A phenylalanine sits near the C-terminus of ZliS, a lysozyme family protein, on a helix that also presents methionines, a valine and a lysine to the binder. The binder is a helical miniprotein of 74 residues. The structures and binding effects described here may be plausible, but all are computed and none is measured.

Target: MNNFDTAFLHLIGVEGEYTSGIDGDSKNDPGGETKYGICKRAYPAEDIPHMTLDRAKMIYKRDYWDLVKGDSLPSPLDSLVFDCAVNQGVDTAIKLLQKTLSVAQDGIVGADTMRKASEAGKEVCALYLADRAMRYTGTRNFDKFGRGWMKRLFVLAMEI

Starting binder: MDELRRALRRGDDGSFDDLFDVLDEAERRDPRLSRRKNRAFAALIEALQRMGDPRFDRWLNGPEGRRLLRFIRR

Computed backbone of the complex, before any changes:
């Protein structure tokens, strides 16, 4: 089983079912139809209600996994960076990885980034999650919303 | 892990109660999971503490953080 298949299953699970966006999504940003975590606002040309899992998987590979060079990262770091890319953006996920690895934060997964990542162990994976948490502590509503963000990070830590 | 990810997707106010319930049940089924959970959670806490952010220190000393620390010491 290749690493993307594993990371995709960990990210999406078996419950990525259709929602209409009626259940309290904001009126402009997360609004609209969503299936498998793919929403109409981000993908206006997609037929969201009829999206297949195979189509969603292809989109996640094309637009997230391949852009972070997931095939060049060791497990479980590949899954952690992929999750960050989906939830916070590809450029953010790469620059956070580069920060954690102490290489230039240029947003380009090049030879220096891949070499340092190949040496990464469990401590680096924990530091990556900690660097993600530090982005949340800068928000003015951390006390109210930060618990959900921290909860996600501790769930992801179980993959280390 | 599917149950853990479903708890995250419910989008509640971030209470750890659902997470602890899922892990308690999983640990009853496989007691070896307790050691894995404790190591994983401790590693993340130590990494966050080394960063020295007072907001994390306040969170850890608050009600949710104290519950988490008791949970990993069981």
């Amino acid at each position: 089983m290749n690493n993307f298949d594993t990371a995709f299953l960990h990210l999406i699970g078996v419950e990525g079912e259709y929602t209409s966006g009626i259940d309290g999504d904001s009126k402009n940003d997360p609004g609209g139809e969503t299936k498998y975590g793919i929403c109409k606002r981000a993908y206006p040309a997609e037929d969201i209600p009829h999206m297949t899992l195979d189509r969603a998987k292809m989109i996640y590979k094309r637009d997230y996994w391949d852009l972070v060079k997931g095939d060049s990262l060791p497990s479980p770091l590949d899954s952690l960076v992929f999750d960050c890319a989906v939830n916070q953006g590809v450029d953010t996920a790469i620059k956070l990885l580069q920060k954690t690895l102490s290489v230039a934060q240029d947003g380009i997964v090049g030879a220096d980034t891949m070499r340092k990542a190949s040496e990464a162990g469990k401590e680096v994976c924990a530091l990556y999650l900690a660097d993600r948490a530090m982005r949340y502590t800068g928000t003015r509503n951390f006390d109210k919303f930060g618990r959900g963000w921290m909860k996600r990070l501790f769930v992801l830590a179980m993959e280390i | 892990m599917d149950e853990l990810r479903r708890a995250l997707r419910r989008g509640d106010d971030g209470s750890f109660d659902d997470l602890f319930d899922v892990l308690d049940e999983a640990e009853r089924r496989d007691p070896r999971l307790s050691r894995r959970k404790n190591r994983a959670f401790a590693a993340l806490i130590e990494a966050l503490q080394r960063m020295g952010d007072p907001r994390f220190d306040r969170w850890l000393n608050g009600p949710e953080g104290r519950r988490l620390l008791r949970f990993i010491r069981r």

That phenylalanine is the target's Phe154. At the start, the binder's long third helix lies across it and the neighbouring helix bearing Ala130, while the binder's first helix reaches the target's His10. Each step is made on the reference, the best design so far, and compared with it.

Step 1 is Ala47→Ile/Glu64→Ile. The binder's Ala47 touches the target's Ala126 and Leu127, and its Glu64 lies against Arg147. The pair ranks about the same, so the reference stays. Ile47 also reaches the target's Ala130 and Ile64 still meets Arg147, but the extra hydrophobic bulk brings no net benefit.

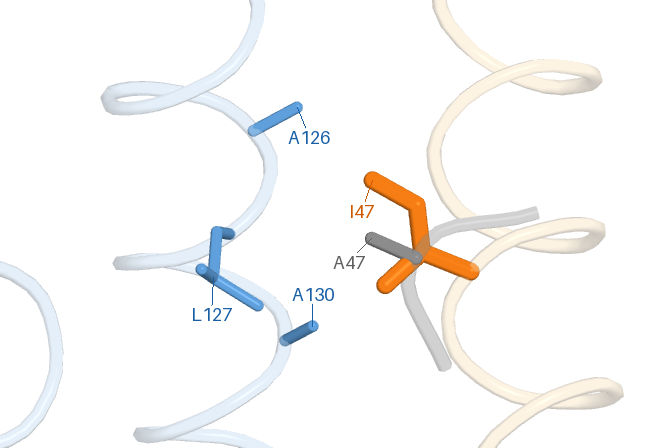
Ala47→Ile beside the target's Ala126, Leu127 and Ala130, with the old side chain in gray, the new one in orange and target residues in blue. Each close-up shows one of several predicted models, with close polar atoms joined by dashes; the text goes by what most predictions agree on, which may be fewer bonds.

Step 2, Leu48→Tyr, replaces a third-helix residue resting on the target's Ala130. By the model, this design is less likely to bind, and it is dropped. No reliable pose emerges, so crowding by the large, rigid ring is only a guess at the cause.

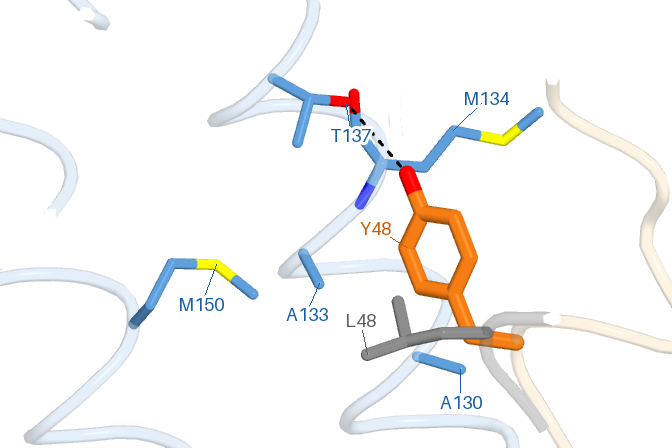
Leu48→Tyr with the target's Ala130, Ala133 and Met134.

In step 3, Gly14→Phe/Phe41→Val, the binder's loop glycine only grazes the target's Arg147, Gly148 and Lys151, while Phe41 covers Phe154 and Met158. The result ranks worse and is set aside. The model again cannot place the binder with confidence. A stiffer loop or the loss of aromatic packing could be responsible.

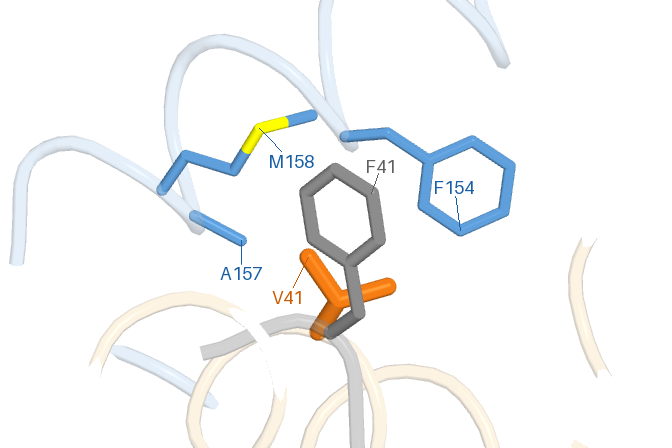
Phe41→Val with the target's Phe154, Ala157 and Met158.

Step 4 makes Ala40→Asn where the third helix touches the target's Ala157. The design is predicted to bind more tightly and becomes the reference. Asn40 hydrogen-bonds to the target's Lys122 and the backbone of Ala157, and leans on Ile160. A short amide probably suits this spot because the end of the target's helix leaves backbone groups available for bonding.

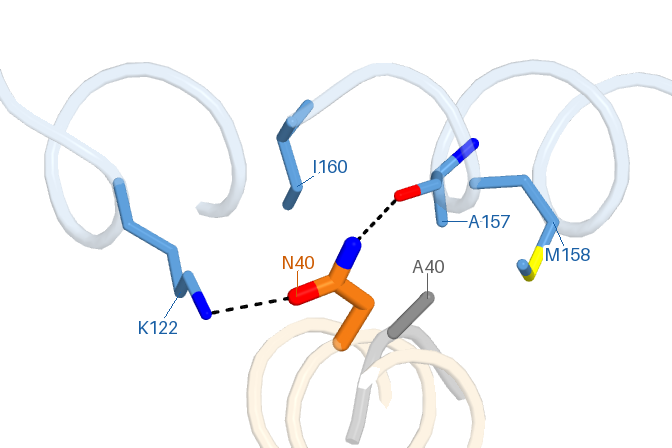
Ala40→Asn with the target's Lys122, Ala157 and Ile160.

Step 5 combines Arg5→Phe/Lys37→Leu. The binder's Arg5 lies on the target's His10 and forms a salt bridge with Asp83, and Lys37 touches Met158. A far stronger binder is expected, and both changes are carried forward. Phe5 contacts the target's His10, Val155 and Met158, while Leu37 stays on Met158. Nonpolar side chains likely cover this greasy patch better than charged ones, though the gain cannot be divided between the two.

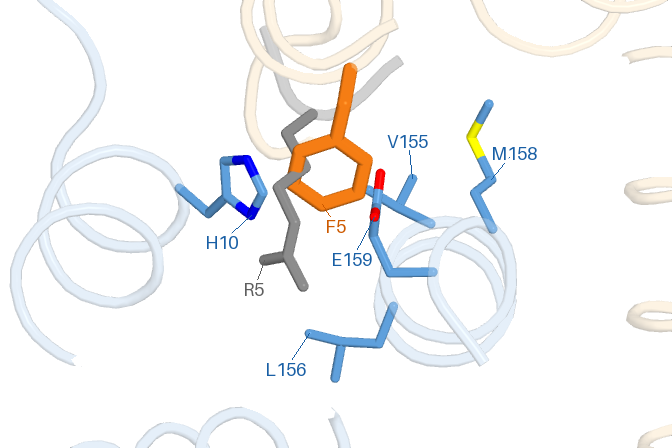
Arg5→Phe with the target's His10, Val155 and Met158, the old binder overlaid on the new pose.

Step 6 tries Asn40→Ile. The asparagine now bonds to the target's Lys122 and the backbone of both Ala157 and Met158, and touches Ile160. Predicted binding is much weaker, so Asn40 stays. Ile40 still meets Lys122, Ala157 and Ile160 but makes no hydrogen bonds, and it probably covers polar groups that it cannot satisfy.

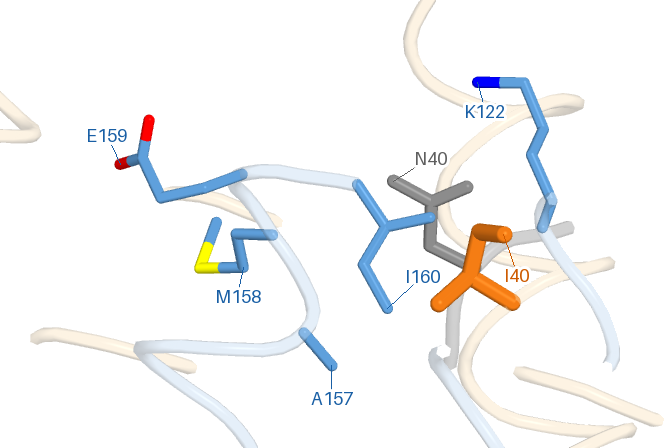
Asn40→Ile with the target's Lys122, Ala157, Met158 and Ile160.

Step 7 is Phe16→Leu/Leu68→Phe. The binder's Phe16, in the second helix, spans the target's Met150, Lys151 and Phe154, and Leu68, in the fifth, also touches Phe154. This pair ranks worse and is not kept. Phe68 holds its contact, whereas Leu16 reaches only Lys151, which points toward position 16.

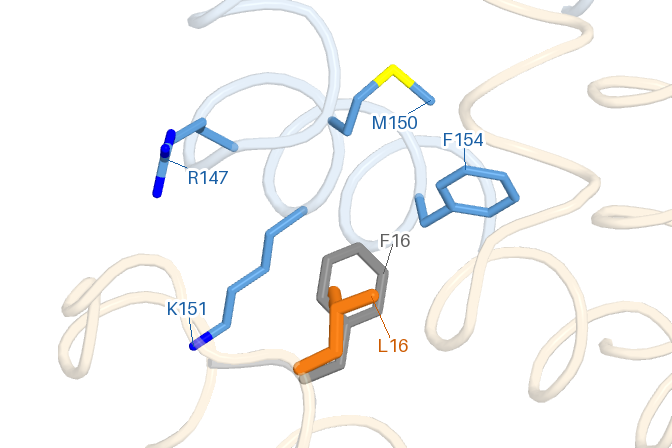
Phe16→Leu, from the paired change, with the target's Met150, Lys151 and Phe154.

Step 8 makes Phe16→Leu alone, at the same three target residues. It is expected to be a weaker binder, and the reference stands. Leu16 again retains only Lys151, and the binder's Leu19 loses the target's Met158. This change is enough to hurt by itself, probably because leucine lacks the ring's reach and flat face.

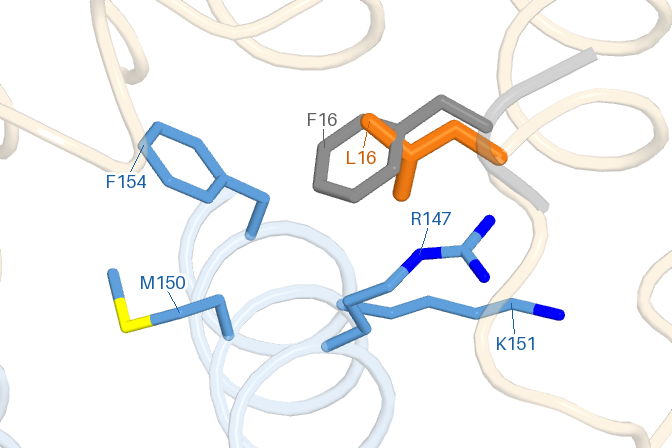
Phe16→Leu, as a single change, with the target's Met150, Lys151 and Phe154.

Step 9, Phe5→Trp/Trp59→Tyr, alters the binder's ring on the target's His10, Val155 and Met158, and its fourth-helix ring on Met150 and Phe154. Predicted binding is essentially unchanged, and neither change is adopted. Trp5 trades Met158 for Leu156 and hydrogen-bonds to Glu159, while Tyr59 keeps only Met150. Either both are tolerated or a gain offsets a loss.

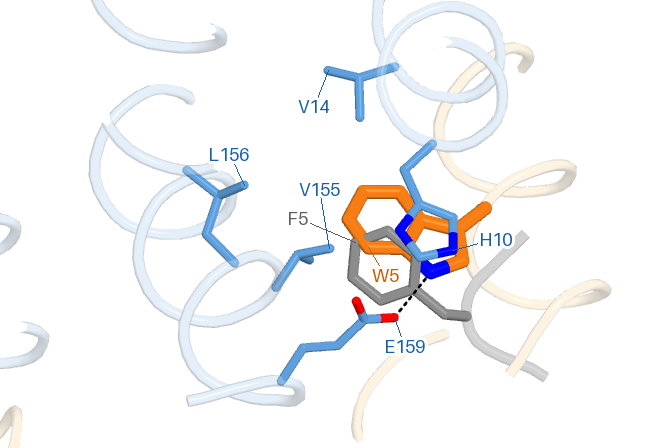
Phe5→Trp with the target's His10, Val155, Leu156 and Glu159, the old binder overlaid on the new pose.

In step 10, Leu19→Gln/Leu44→Trp, the binder's Leu19 touches the target's Met158, and Leu44 sits among Leu129, Leu153, Phe154 and Ala157. The model finds the pair far less likely to bind, and it is discarded. Gln19 moves to Lys151 and Phe154, Trp44 spreads to Ala126, Ala130 and Met150, and the binder's Ile45 and Trp59 come off Phe154. Both a polar group on a nonpolar surface and excess bulk are plausible causes.

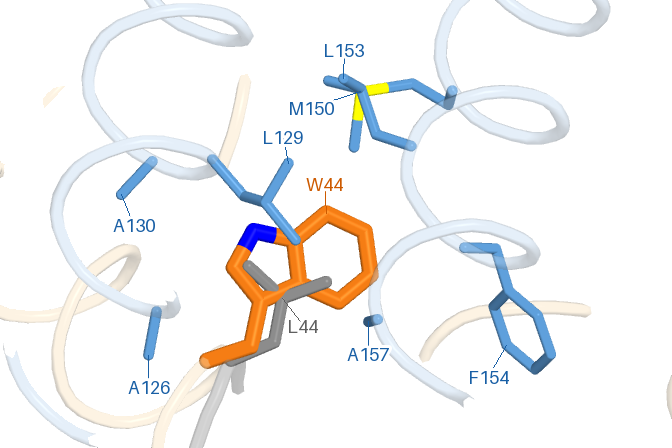
Leu44→Trp, from the paired change, with the target's Leu129, Leu153, Phe154 and Ala157.

Step 11 isolates Leu44→Trp in that hydrophobic hollow between two target helices. It ranks far worse, so Leu44 remains. The tryptophan touches more of the target than leucine does, so lost contacts are not the explanation. It is probably too large to sit there without strain. The effect of Gln19 remains unknown.

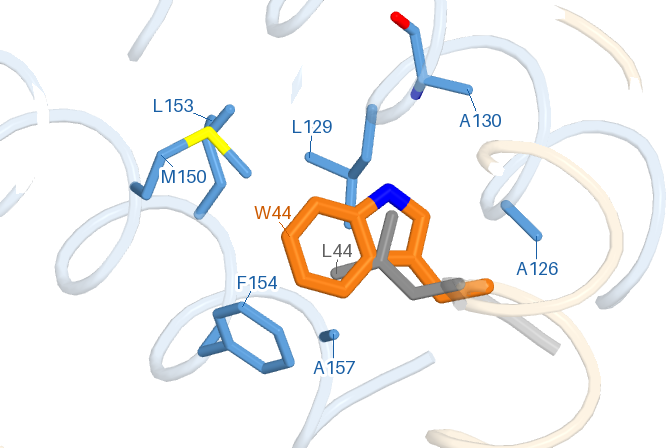
Leu44→Trp, as a single change, with the target's Leu129, Ala130, Leu153 and Phe154.

Step 12 brings Leu8→Trp/Leu48→Ala. The binder's first-helix Leu8 contacts the target's Val155 and Met158, and Leu48 rests on Ala130. Tighter binding is predicted, making this the new reference. Trp8 lies against the target's Arg152, a common partner for aromatic rings, and Ala48 keeps Ala130. The binder's Leu19, Ala47 and Trp59 gain contacts with Phe154, Leu127 and Phe142, respectively. A small residue at 48 may ease the fit, consistent with the tyrosine result, but neither change is tested alone.

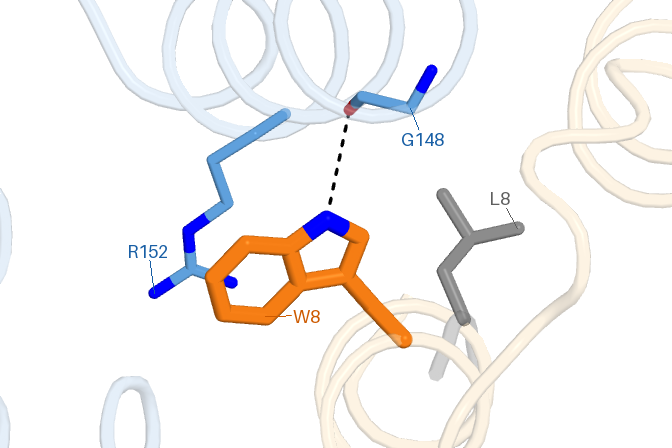
Leu8→Trp with the target's Gly148 and Arg152, the old binder overlaid on the new pose.

Step 13 changes the second helix with Leu19→Phe/Val22→Thr. The binder's Leu19 now bridges the target's Phe154 and Met158, and Val22 just brushes Met158. The design is less likely to bind, by the model, and is not retained. Phe19 adds Lys151 and Val155, and Thr22 makes no lasting contact. The binder's Trp8 leaves Arg152 and its loop rearranges its backbone hydrogen bonds, so the larger ring may displace its neighbours, though the threonine could contribute.

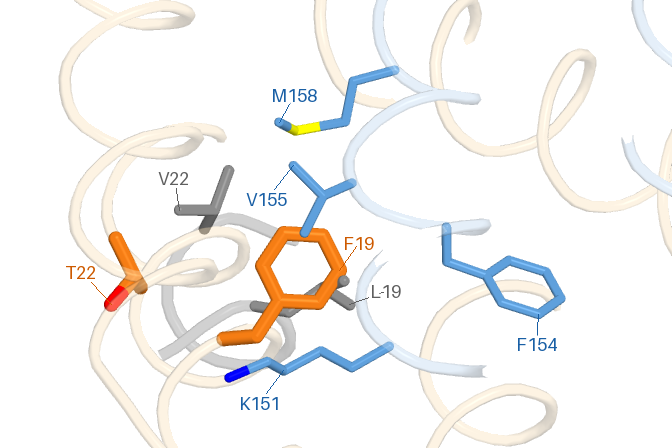
Leu19→Phe/Val22→Thr with the target's Lys151, Phe154, Val155 and Met158.

Step 14 is Phe5→Met/Asp13→Gln. The binder's Phe5 contacts the target's His10, Arg152 and Val155, and the backbone of its loop residue Asp13 bonds to Arg147. The ranking hardly moves, leaving the reference in place. Met5 keeps only His10, the Gln13 backbone bonds to that of Gly148, and the binder's Asp12 loses its salt bridge to Lys151. Apparently neither a ring at position 5 nor this salt bridge is essential.

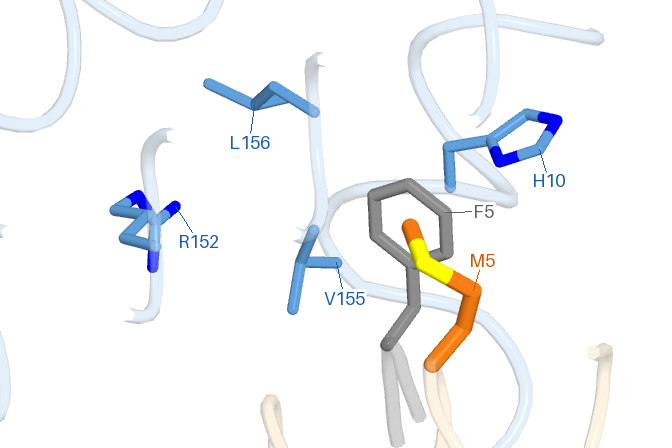
Phe5→Met with the target's His10, Arg152 and Val155.

Step 15, Trp8→Tyr/Arg55→Ala, replaces the binder's ring on the target's Arg152 and an arginine that touches Thr137 and Gly138 and bonds to the Thr137 backbone. The design is expected to bind about as well, and the reference is unchanged. Tyr8 still lies on Arg152, and Ala55 touches Thr137 without the hydrogen bond. Either ring seems to serve, and the arginine's bond appears dispensable.

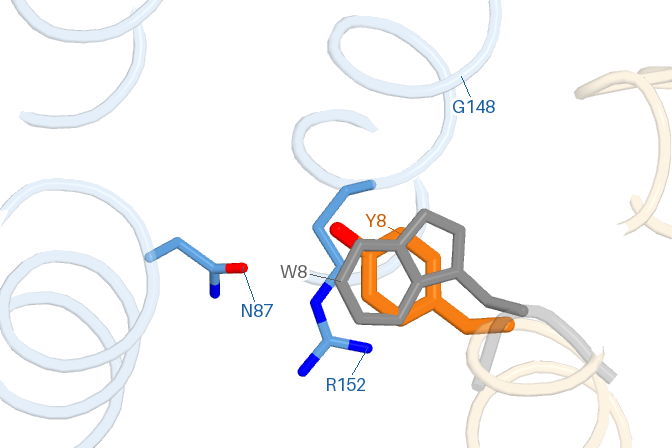
Trp8→Tyr with the target's Asn87, Gly148 and Arg152.

Step 16 makes Leu19→Ala, shortening the binder's side chain on the target's Phe154 and Met158. It is predicted to bind far more weakly and is rejected. Ala19 has no lasting target contact, and the binder's Phe5, Trp8 and Asp12 lose His10, Arg152 and Lys151, respectively. The leucine probably fills a central space and helps position the first helix.

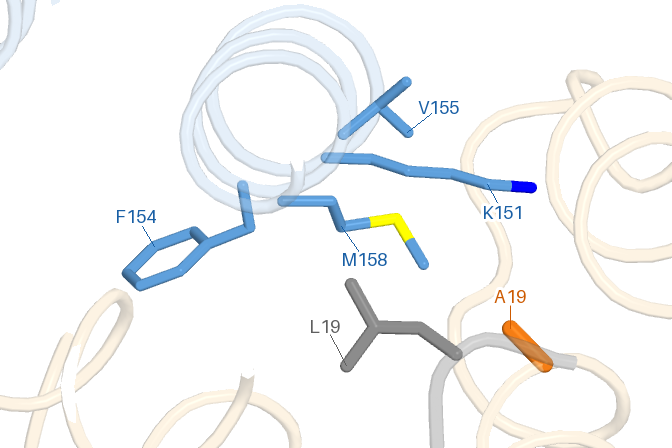
Leu19→Ala with the target's Phe154, Val155 and Met158.

Step 17 pairs Asp13→Trp/Arg36→Met. The binder's Asp13 backbone bonds to the target's Arg147, and Arg36 bonds to the backbone of Met158. The pair ranks worse and is left out. Both new side chains only skim their former partners, and the binder's Leu19 comes off Phe154. Giving up two hydrogen bonds for little packing may explain the result, but the changes cannot be separated.

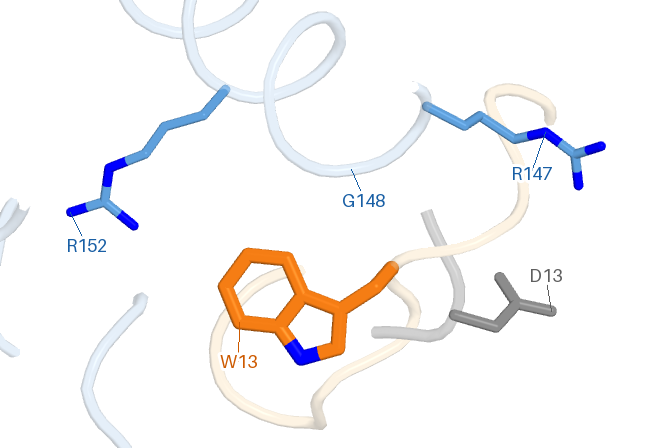
Asp13→Trp with the target's Arg147, Gly148 and Arg152.

The best design comes from step 12 and carries Arg5→Phe/Leu8→Trp/Lys37→Leu/Ala40→Asn/Leu48→Ala. It ranks far better than the start, and its interface is predicted with confidence.

Final binder: MDELFRAWRRGDDGSFDDLFDVLDEAERRDPRLSRRLNRNFAALIEAAQRMGDPRFDRWLNGPEGRRLLRFIRR

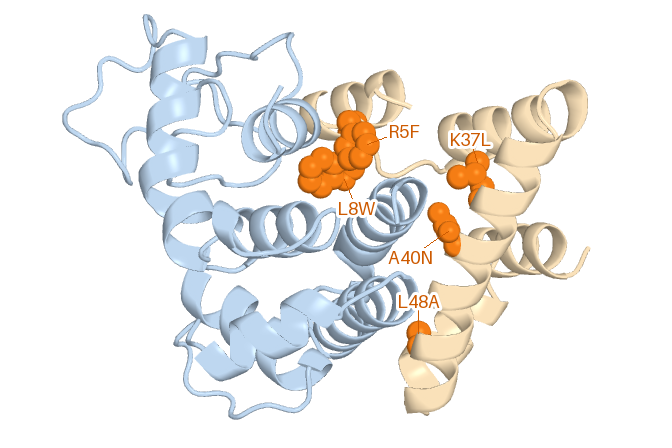
The final complex, with the target in pale blue, the binder in pale orange and side chains that differ from the start as orange spheres.

The predictions favor a closely fitted hydrophobic cover over the target's Met150, Phe154, Val155 and Met158. On the binder, the clearest preferences are phenylalanine at 16, leucine at 19 and 44, and asparagine at 40 to bond with the target's Lys122 and helix-end backbone. The binder's Phe41, Ile45, Trp59 and Leu68 complete the packing around Phe154. Paired changes support nonpolar residues at 5 and 37, and an aromatic at 8 against the target's Arg152 together with a small residue at 48.

The predictions argue against large rings at binder positions 44 and 48, smaller side chains at 16 and 19, and a branched nonpolar residue at 40. With less certainty, they also disfavor large aromatics at loop positions 13 and 14. Extra contacts help little here unless the side chain fits the space and matches its polarity.